# Reshaping a nanobody against an EthD domain

Our starting design is a nanobody facing a largely helical patch on a fungal EthD domain-containing protein. Every structure and binding outcome here is computed by a model, not measured.

Target: MAFSILIFIYRKAGVTPEDFRTHCQTKLVPLHKEIAGEHYALSHTAHYIQRTEGPKVDGNTKRNPTTPATVFMGTQADADWEAIAILEFRDQAHFQAYLGLMMVPENAARIAETEGVVIDNSKTTIVAVGATEVNKKD

Starting nanobody: QVQLVEYGGGSVQAGGYLRLSCVASGSIDDIKAMGWYRQAPGKERELVASIFTAGFIVYADSVKGRFTISRDNAKNTVYLQMNSLKPEDTAVYYCAAYEDWSLSDSYWGQGTQVTVSS

Here is the predicted structure of the unmutated complex.
Amino acid sequence: MAFSILIFIYRKAGVTPEDFRTHCQTKLVPLHKEIAGEHYALSHTAHYIQRTEGPKVDGNTKRNPTTPATVFMGTQADADWEAIAILEFRDQAHFQAYLGLMMVPENAARIAETEGVVIDNSKTTIVAVGATEVNKKD
Amino acid sequence: QVQLVEYGGGSVQAGGYLRLSCVASGSIDDIKAMGWYRQAPGKERELVASIFTAGFIVYADSVKGRFTISRDNAKNTVYLQMNSLKPEDTAVYYCAAYEDWSLSDSYWGQGTQVTVSS
């Protein structure tokens, strides 16, 4: 049975959206691949929130004072995460092997150092996906 | 803060068994996982097993099928049943408690020696 996790990732104040995405893709993803080796996820899909740059205005958040999200419904506070990532594994055992490598103290320290450049880990949320439903246009 | 006390270490012949326990006390509301790490002389501390709040369990490959982690929530105690012990299992075993798998907010016991002789 496929096993997936969903990750909400917050950008560290003072880091631009572009620098955040570039660092995640060019530094963090390769580090995870190096550490996990053959146990790396079958796929890693990252969605970065769309933001614009402008003057500071009321209603923007402290994390994004000049970089509001494009919000169609809700508030800037509801959209203060920077990226949503989904990792898919063959099954729970594959994820357990991956997680065991991430939880080696030396590996965990390397990951934390690399993440700390752009990620506010005090807000990171990681959950297991319970069910996935796909509904396509007929 | 969180205090962790390990019990159950000792010396045993290869092929034998031991059961470790770790009792947690203090401010444990934010703890989401407990587990066991080990460190042999001259080596880095490595994960042995971990159990998360919802019962999700992780084992190192070297101990799968031989070691079993379990938890008694009423006693705030985690156990490690170690069967089919080998000389390479000789190490100081540390109980750990942490808020997440990053280990950034973690607590550690003093360790208990496990010695497996040929």

Numbering is sequential along each chain, not by an antibody scheme.

In the nanobody's CDR2 loop, Phe52 rests on the target's Leu99 and Met103, Val58 on Leu99, and Phe56 on Gln92, Phe95, Gln96 and Leu99. From CDR3, Tyr98, Trp101 and Leu103 converge on the target's Met103, whose backbone hydrogen-bonds to framework Tyr37. This is our first baseline.

## Phenylalanine 52 to glutamine, phenylalanine 56 to leucine

What impact do these replacements have on binding?

Result: Predicted binding strength falls sharply, and the baseline stays.

Both rings lay against the target's Leu99, and the candidate has no reliable pose. Polar glutamine plausibly suits that greasy surface poorly, though two things change at once.

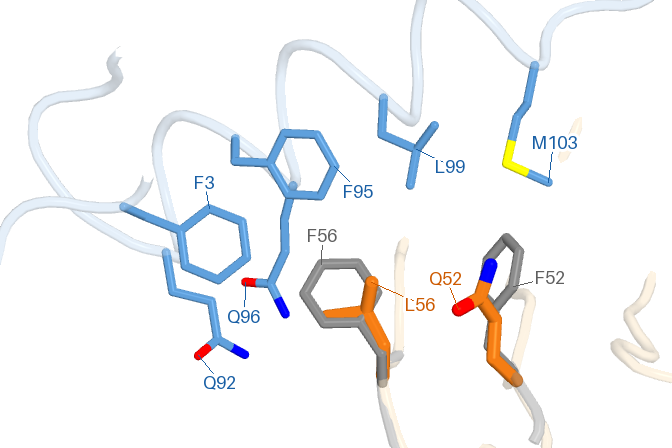
Binder Gln52 and Leu56 overlaid on the earlier pose near target Phe95, Leu99 and Met103, with old side chains gray, new ones orange and target residues blue. Throughout, dashed lines are the polar contacts of just the one model drawn; the text goes by what most predictions agree on, which may be fewer bonds.

## Tyrosine 98 to phenylalanine, leucine 103 to phenylalanine

After these replacements, does the nanobody bind more or less avidly?

Result: More avidly, the model suggests, and both carry forward.

Binder Phe98 keeps the contact with target Met103, while Phe103 exchanges the target's Pro105 and Ala108 for Leu99, retaining Met103. Binder Ser50 now meets that methionine as Trp101 leaves it. Nonpolar rings may enclose its flexible side chain better.

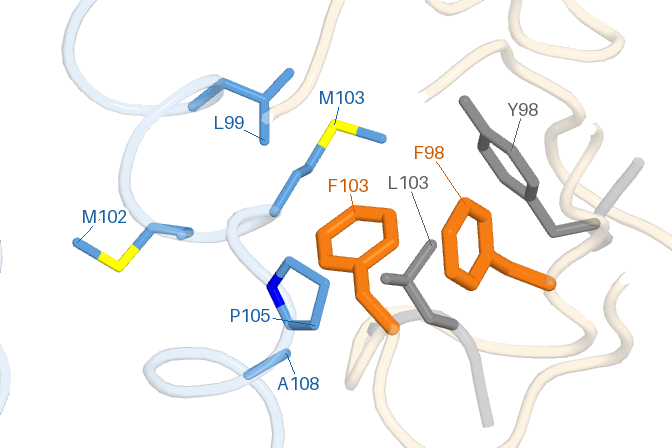
Binder Phe98 and Phe103 beside target Leu99, Met103 and Pro105.

## Isoleucine 57 to threonine, serine 104 to alanine

Does this candidate bind more tightly than the baseline?

Result: Yes, it is predicted to, and it becomes the baseline.

Binder position 57 keeps its backbone hydrogen bond to target Gln96, and 104 still touches target Ala108. Alanine may suit that nonpolar neighbor, but unchanged contacts leave the gain unexplained.

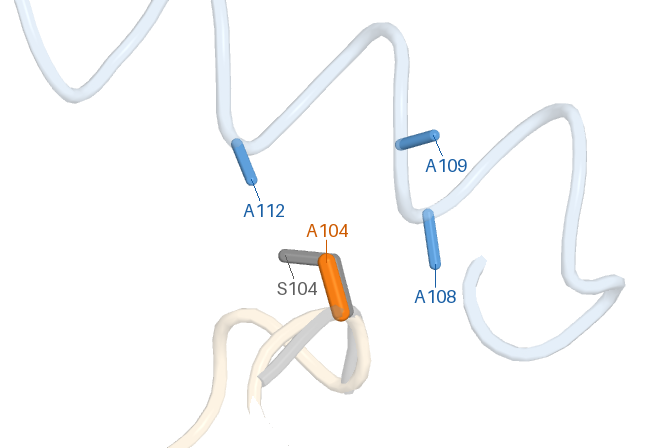
Serine 104 to alanine, near target Ala108, Ala109 and Ala112.

## Phenylalanine 52 to valine, valine 58 to leucine

Would we order this candidate as a better binder, or pass it over?

Result: Pass it over; predicted binding drops steeply.

Binder Val52 appears too short to reach the target's Leu99 and Met103. Leu58 adds target Gln96, but Phe56 loses target Leu99 and Ala104 loses target Ala108.

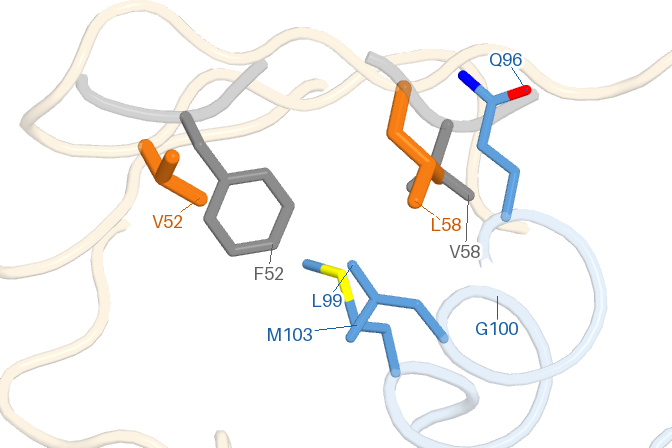
Binder Val52 and Leu58 beside target Gln96, Leu99 and Met103.

## Phenylalanine 56 to leucine, aspartate 100 to asparagine

Suppose we introduce these two. What happens to binding?

Result: It is expected to improve, and both join the baseline.

Binder Leu56 gives up target Leu99 but holds Gln92, Phe95 and Gln96. Position 100 sheds a charge and still only grazes target Asn121. Leucine is evidently tolerated here, which casts suspicion on Gln52 in the first candidate.

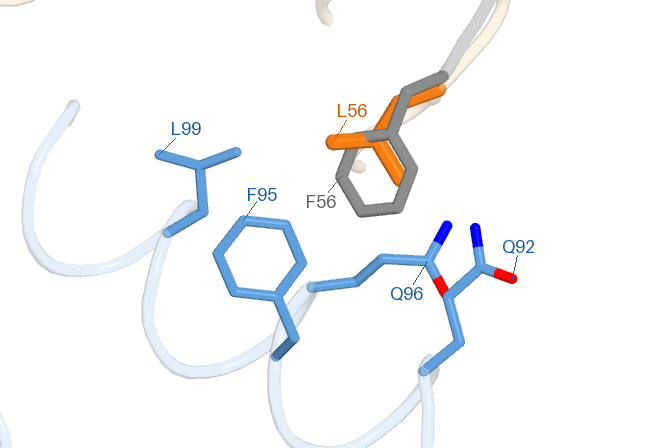
Phenylalanine 56 to leucine, against target Gln92, Phe95, Gln96 and Leu99.

## Leucine 56 to proline, asparagine 100 to leucine

Does the nanobody bind better with this pair?

Result: No, far worse in the prediction, so neither is kept.

The model cannot place the candidate with confidence. Proline restricts the backbone and may disturb CDR2 beside target Phe95, while leucine puts a greasy group near the target's polar Asn121.

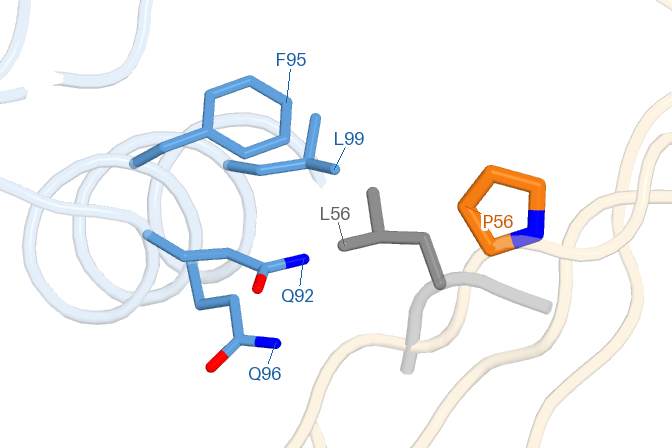
Leucine 56 to proline, near target Gln92, Phe95 and Gln96.

## Leucine 56 to aspartate, threonine 57 to tyrosine

How do these replacements affect binding strength?

Result: Computed binding strength decreases, and the baseline stands.

Binder Asp56 hydrogen-bonds to the target's Gln92 and Gln96 but loses Phe95. Tyr57 preserves the backbone bond to target Gln96. New hydrogen bonds may not repay lost hydrophobic contact and the cost of stripping water from a charge.

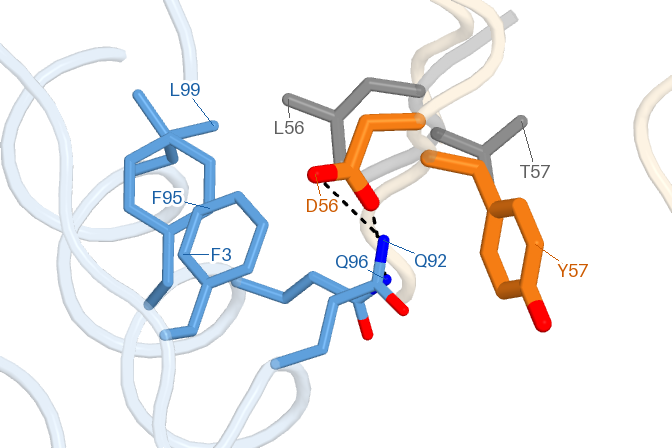
Binder Asp56 and Tyr57 beside target Gln92, Phe95 and Gln96.

## Alanine 33 to valine, asparagine 100 to aspartate, aspartate 105 to lysine

With these three, is binding more or less avid?

Result: Less avid, as modelled, so we keep none.

Binder Val33 newly brushes target Met103, Asp100 still just reaches target Asn121, and position 105 makes no lasting contact before or after. The restored charge at 100 could matter, but the contacts offer little explanation.

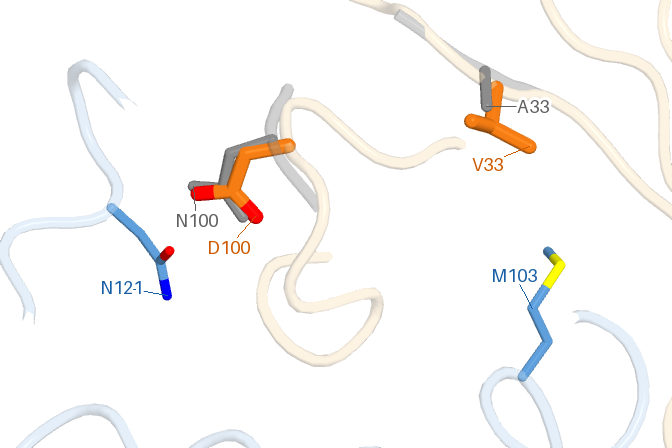
Binder Val33 and Asp100 near target Met103 and Asn121.

## Leucine 56 to tyrosine, phenylalanine 98 to isoleucine

Is this candidate a tighter binder than the baseline?

Result: No; predicted binding is much weaker, and we discard it.

No dependable pose emerges. Binder position 56 has already accommodated a ring, so suspicion falls on tyrosine's hydroxyl or on losing Phe98's flat face against target Met103.

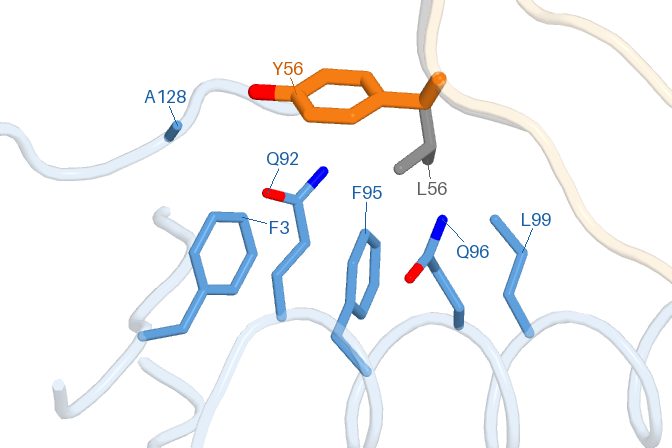
Leucine 56 to tyrosine, overlaid on the earlier pose near target Gln92, Phe95 and Gln96.

## Serine 50 to arginine, phenylalanine 52 to asparagine, alanine 104 to valine

Before ordering this one, should we expect better or worse binding?

Result: Much worse, by prediction; the baseline holds.

The pose becomes uncertain. Binder Ser50 and Phe52 both touched target Met103, an unlikely partner for charged arginine or polar asparagine. Valine also adds bulk where Ala104 met target Ala108.

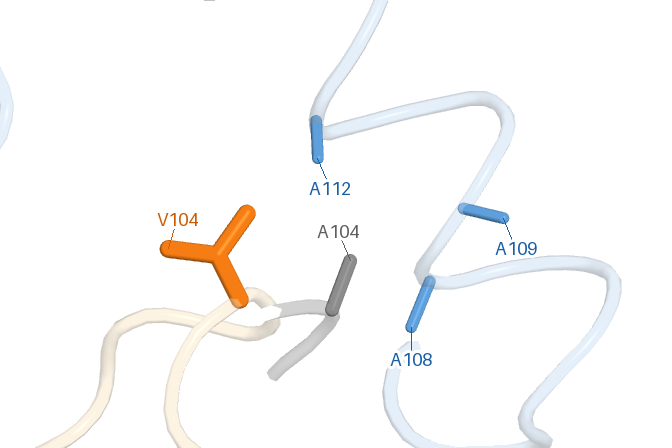
Alanine 104 to valine, near target Ala108, Ala109 and Ala112.

## Phenylalanine 52 to serine, phenylalanine 98 to isoleucine

Suppose both rings are replaced. What follows?

Result: Binding is expected to weaken greatly, so both rings stay.

Each lay against target Met103, and the candidate finds no convincing pose. Small serine and branched isoleucine probably cannot supply the same cover.

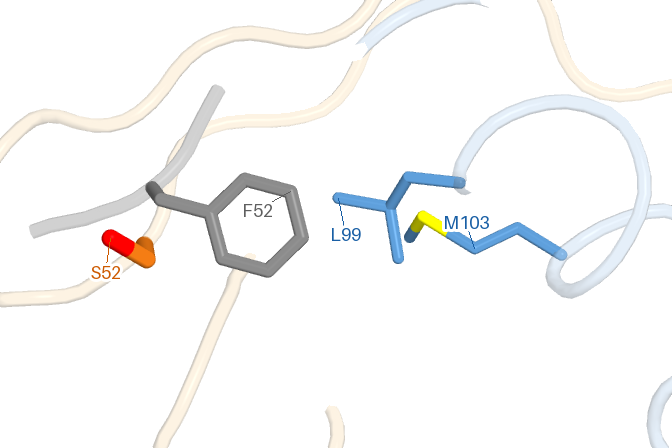
Phenylalanine 52 to serine, beside target Leu99 and Met103.

## Valine 58 to histidine, phenylalanine 98 to methionine, tryptophan 101 to glutamine

Does the nanobody bind better with these?

Result: No, it is modelled as far worse and set aside.

Binder Val58 touched target Leu99, Phe98 touched Met103, and Trp101 touched Leu99 and Ile126. With three nonpolar contacts altered and no trustworthy pose, we cannot single out a cause.

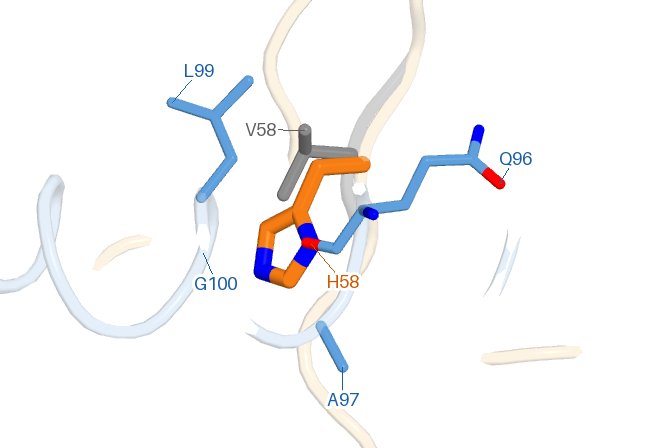
Valine 58 to histidine, overlaid on the earlier pose near target Gln96, Leu99 and Gly100.

## Aspartate 29 to serine, tryptophan 101 to serine, serine 106 to glycine

What is the effect of this trio on binding?

Result: Predicted binding strength increases, and all three carry forward.

Binder position 101 trades packing against target Leu99 and Ile126 for a hydrogen bond to Asn121. Positions 29 and 106 make no steady contact either way. The tryptophan is dispensable here, and the new bond may help, though its share is not isolated.

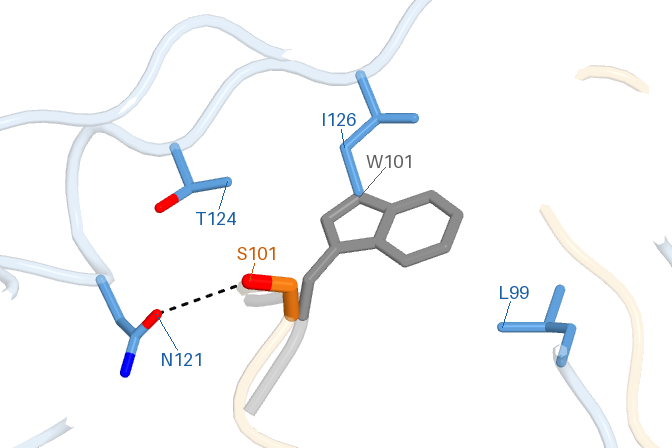
Tryptophan 101 to serine, near target Leu99, Asn121 and Ile126.

## Leucine 56 to glutamine, serine 102 to arginine

Do these make binding more or less avid?

Result: Far less avid, the model says; the baseline remains.

Binder Gln56 loses leucine's hold on target Gln92, Phe95 and Gln96. Arg102 still touches target Asn121, but Asn100 no longer does. Binder Leu47 gains target Met103 while Phe98 loses it, suggesting a shifted interface.

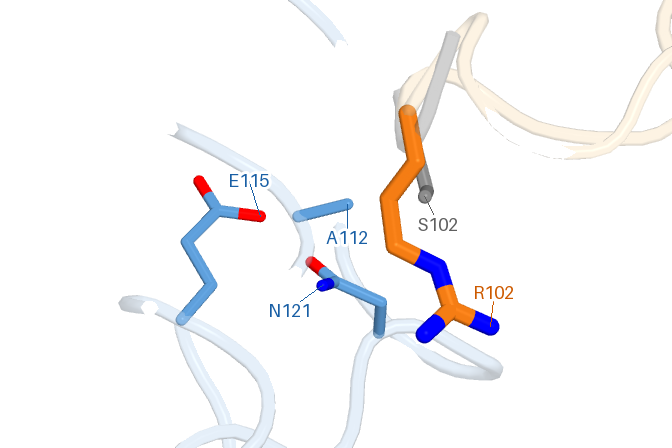
Serine 102 to arginine, near target Ala112, Glu115 and Asn121.

## Phenylalanine 52 to tyrosine, valine 58 to leucine

Does this pair bind the target more tightly than the baseline?

Result: No; computed binding is far weaker, and neither is kept.

Binder Tyr52 retains target Leu99 and Met103, and Leu58 again adds Gln96. Yet Leu56 loses target Gln92, Phe98 loses Met103, and Leu47 moves from Gly100 to Met103. The added hydroxyl or the longer leucine may displace its neighbors.

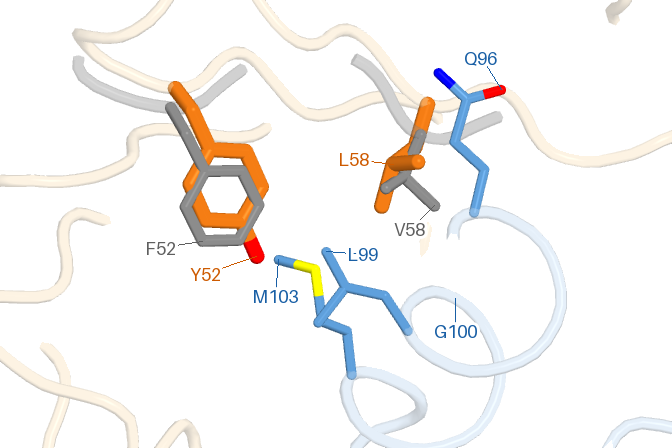
Binder Tyr52 and Leu58 beside target Gln96, Leu99 and Met103.

## The resulting design

The best design is the candidate that introduces Ser29, Ser101 and Gly106, and it inherits Leu56, Thr57, Phe98, Asn100, Phe103 and Ala104. Its predicted binding is far better than the start's, with a confidently modelled interface.

Final nanobody: QVQLVEYGGGSVQAGGYLRLSCVASGSISDIKAMGWYRQAPGKERELVASIFTAGLTVYADSVKGRFTISRDNAKNTVYLQMNSLKPEDTAVYYCAAFENSSFADGYWGQGTQVTVSS

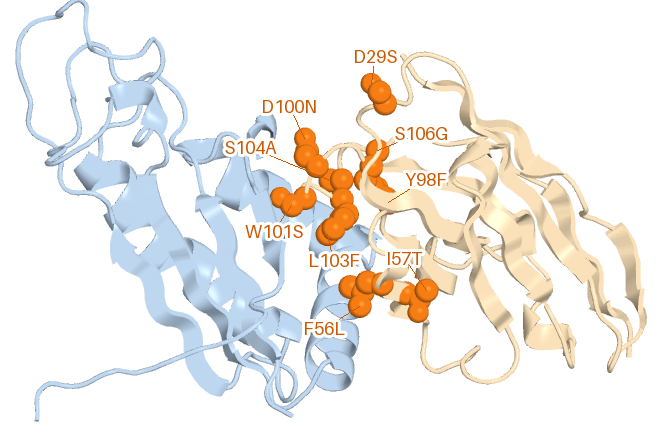
The final complex, target pale blue and binder pale orange, with side chains that differ from the start as orange spheres.

## What does this target want?

The predictions favor nonpolar cover over the target's Leu99 and Met103: phenylalanines at binder positions 52, 98 and 103, supported by Val58, Ser50 and Tyr37. They favor leucine at binder 56 against target Phe95, a backbone hydrogen bond from 57 to target Gln96, and alanine at 104 against target Ala108. Near target Asn121, they favor small, neutral polar side chains at binder 100 to 102.

They disfavor replacing binder Phe52 or Phe98, enlarging Val58, or putting proline or a polar group at 56. Every such candidate carries other replacements too, so these warnings rest on recurring patterns rather than isolated effects.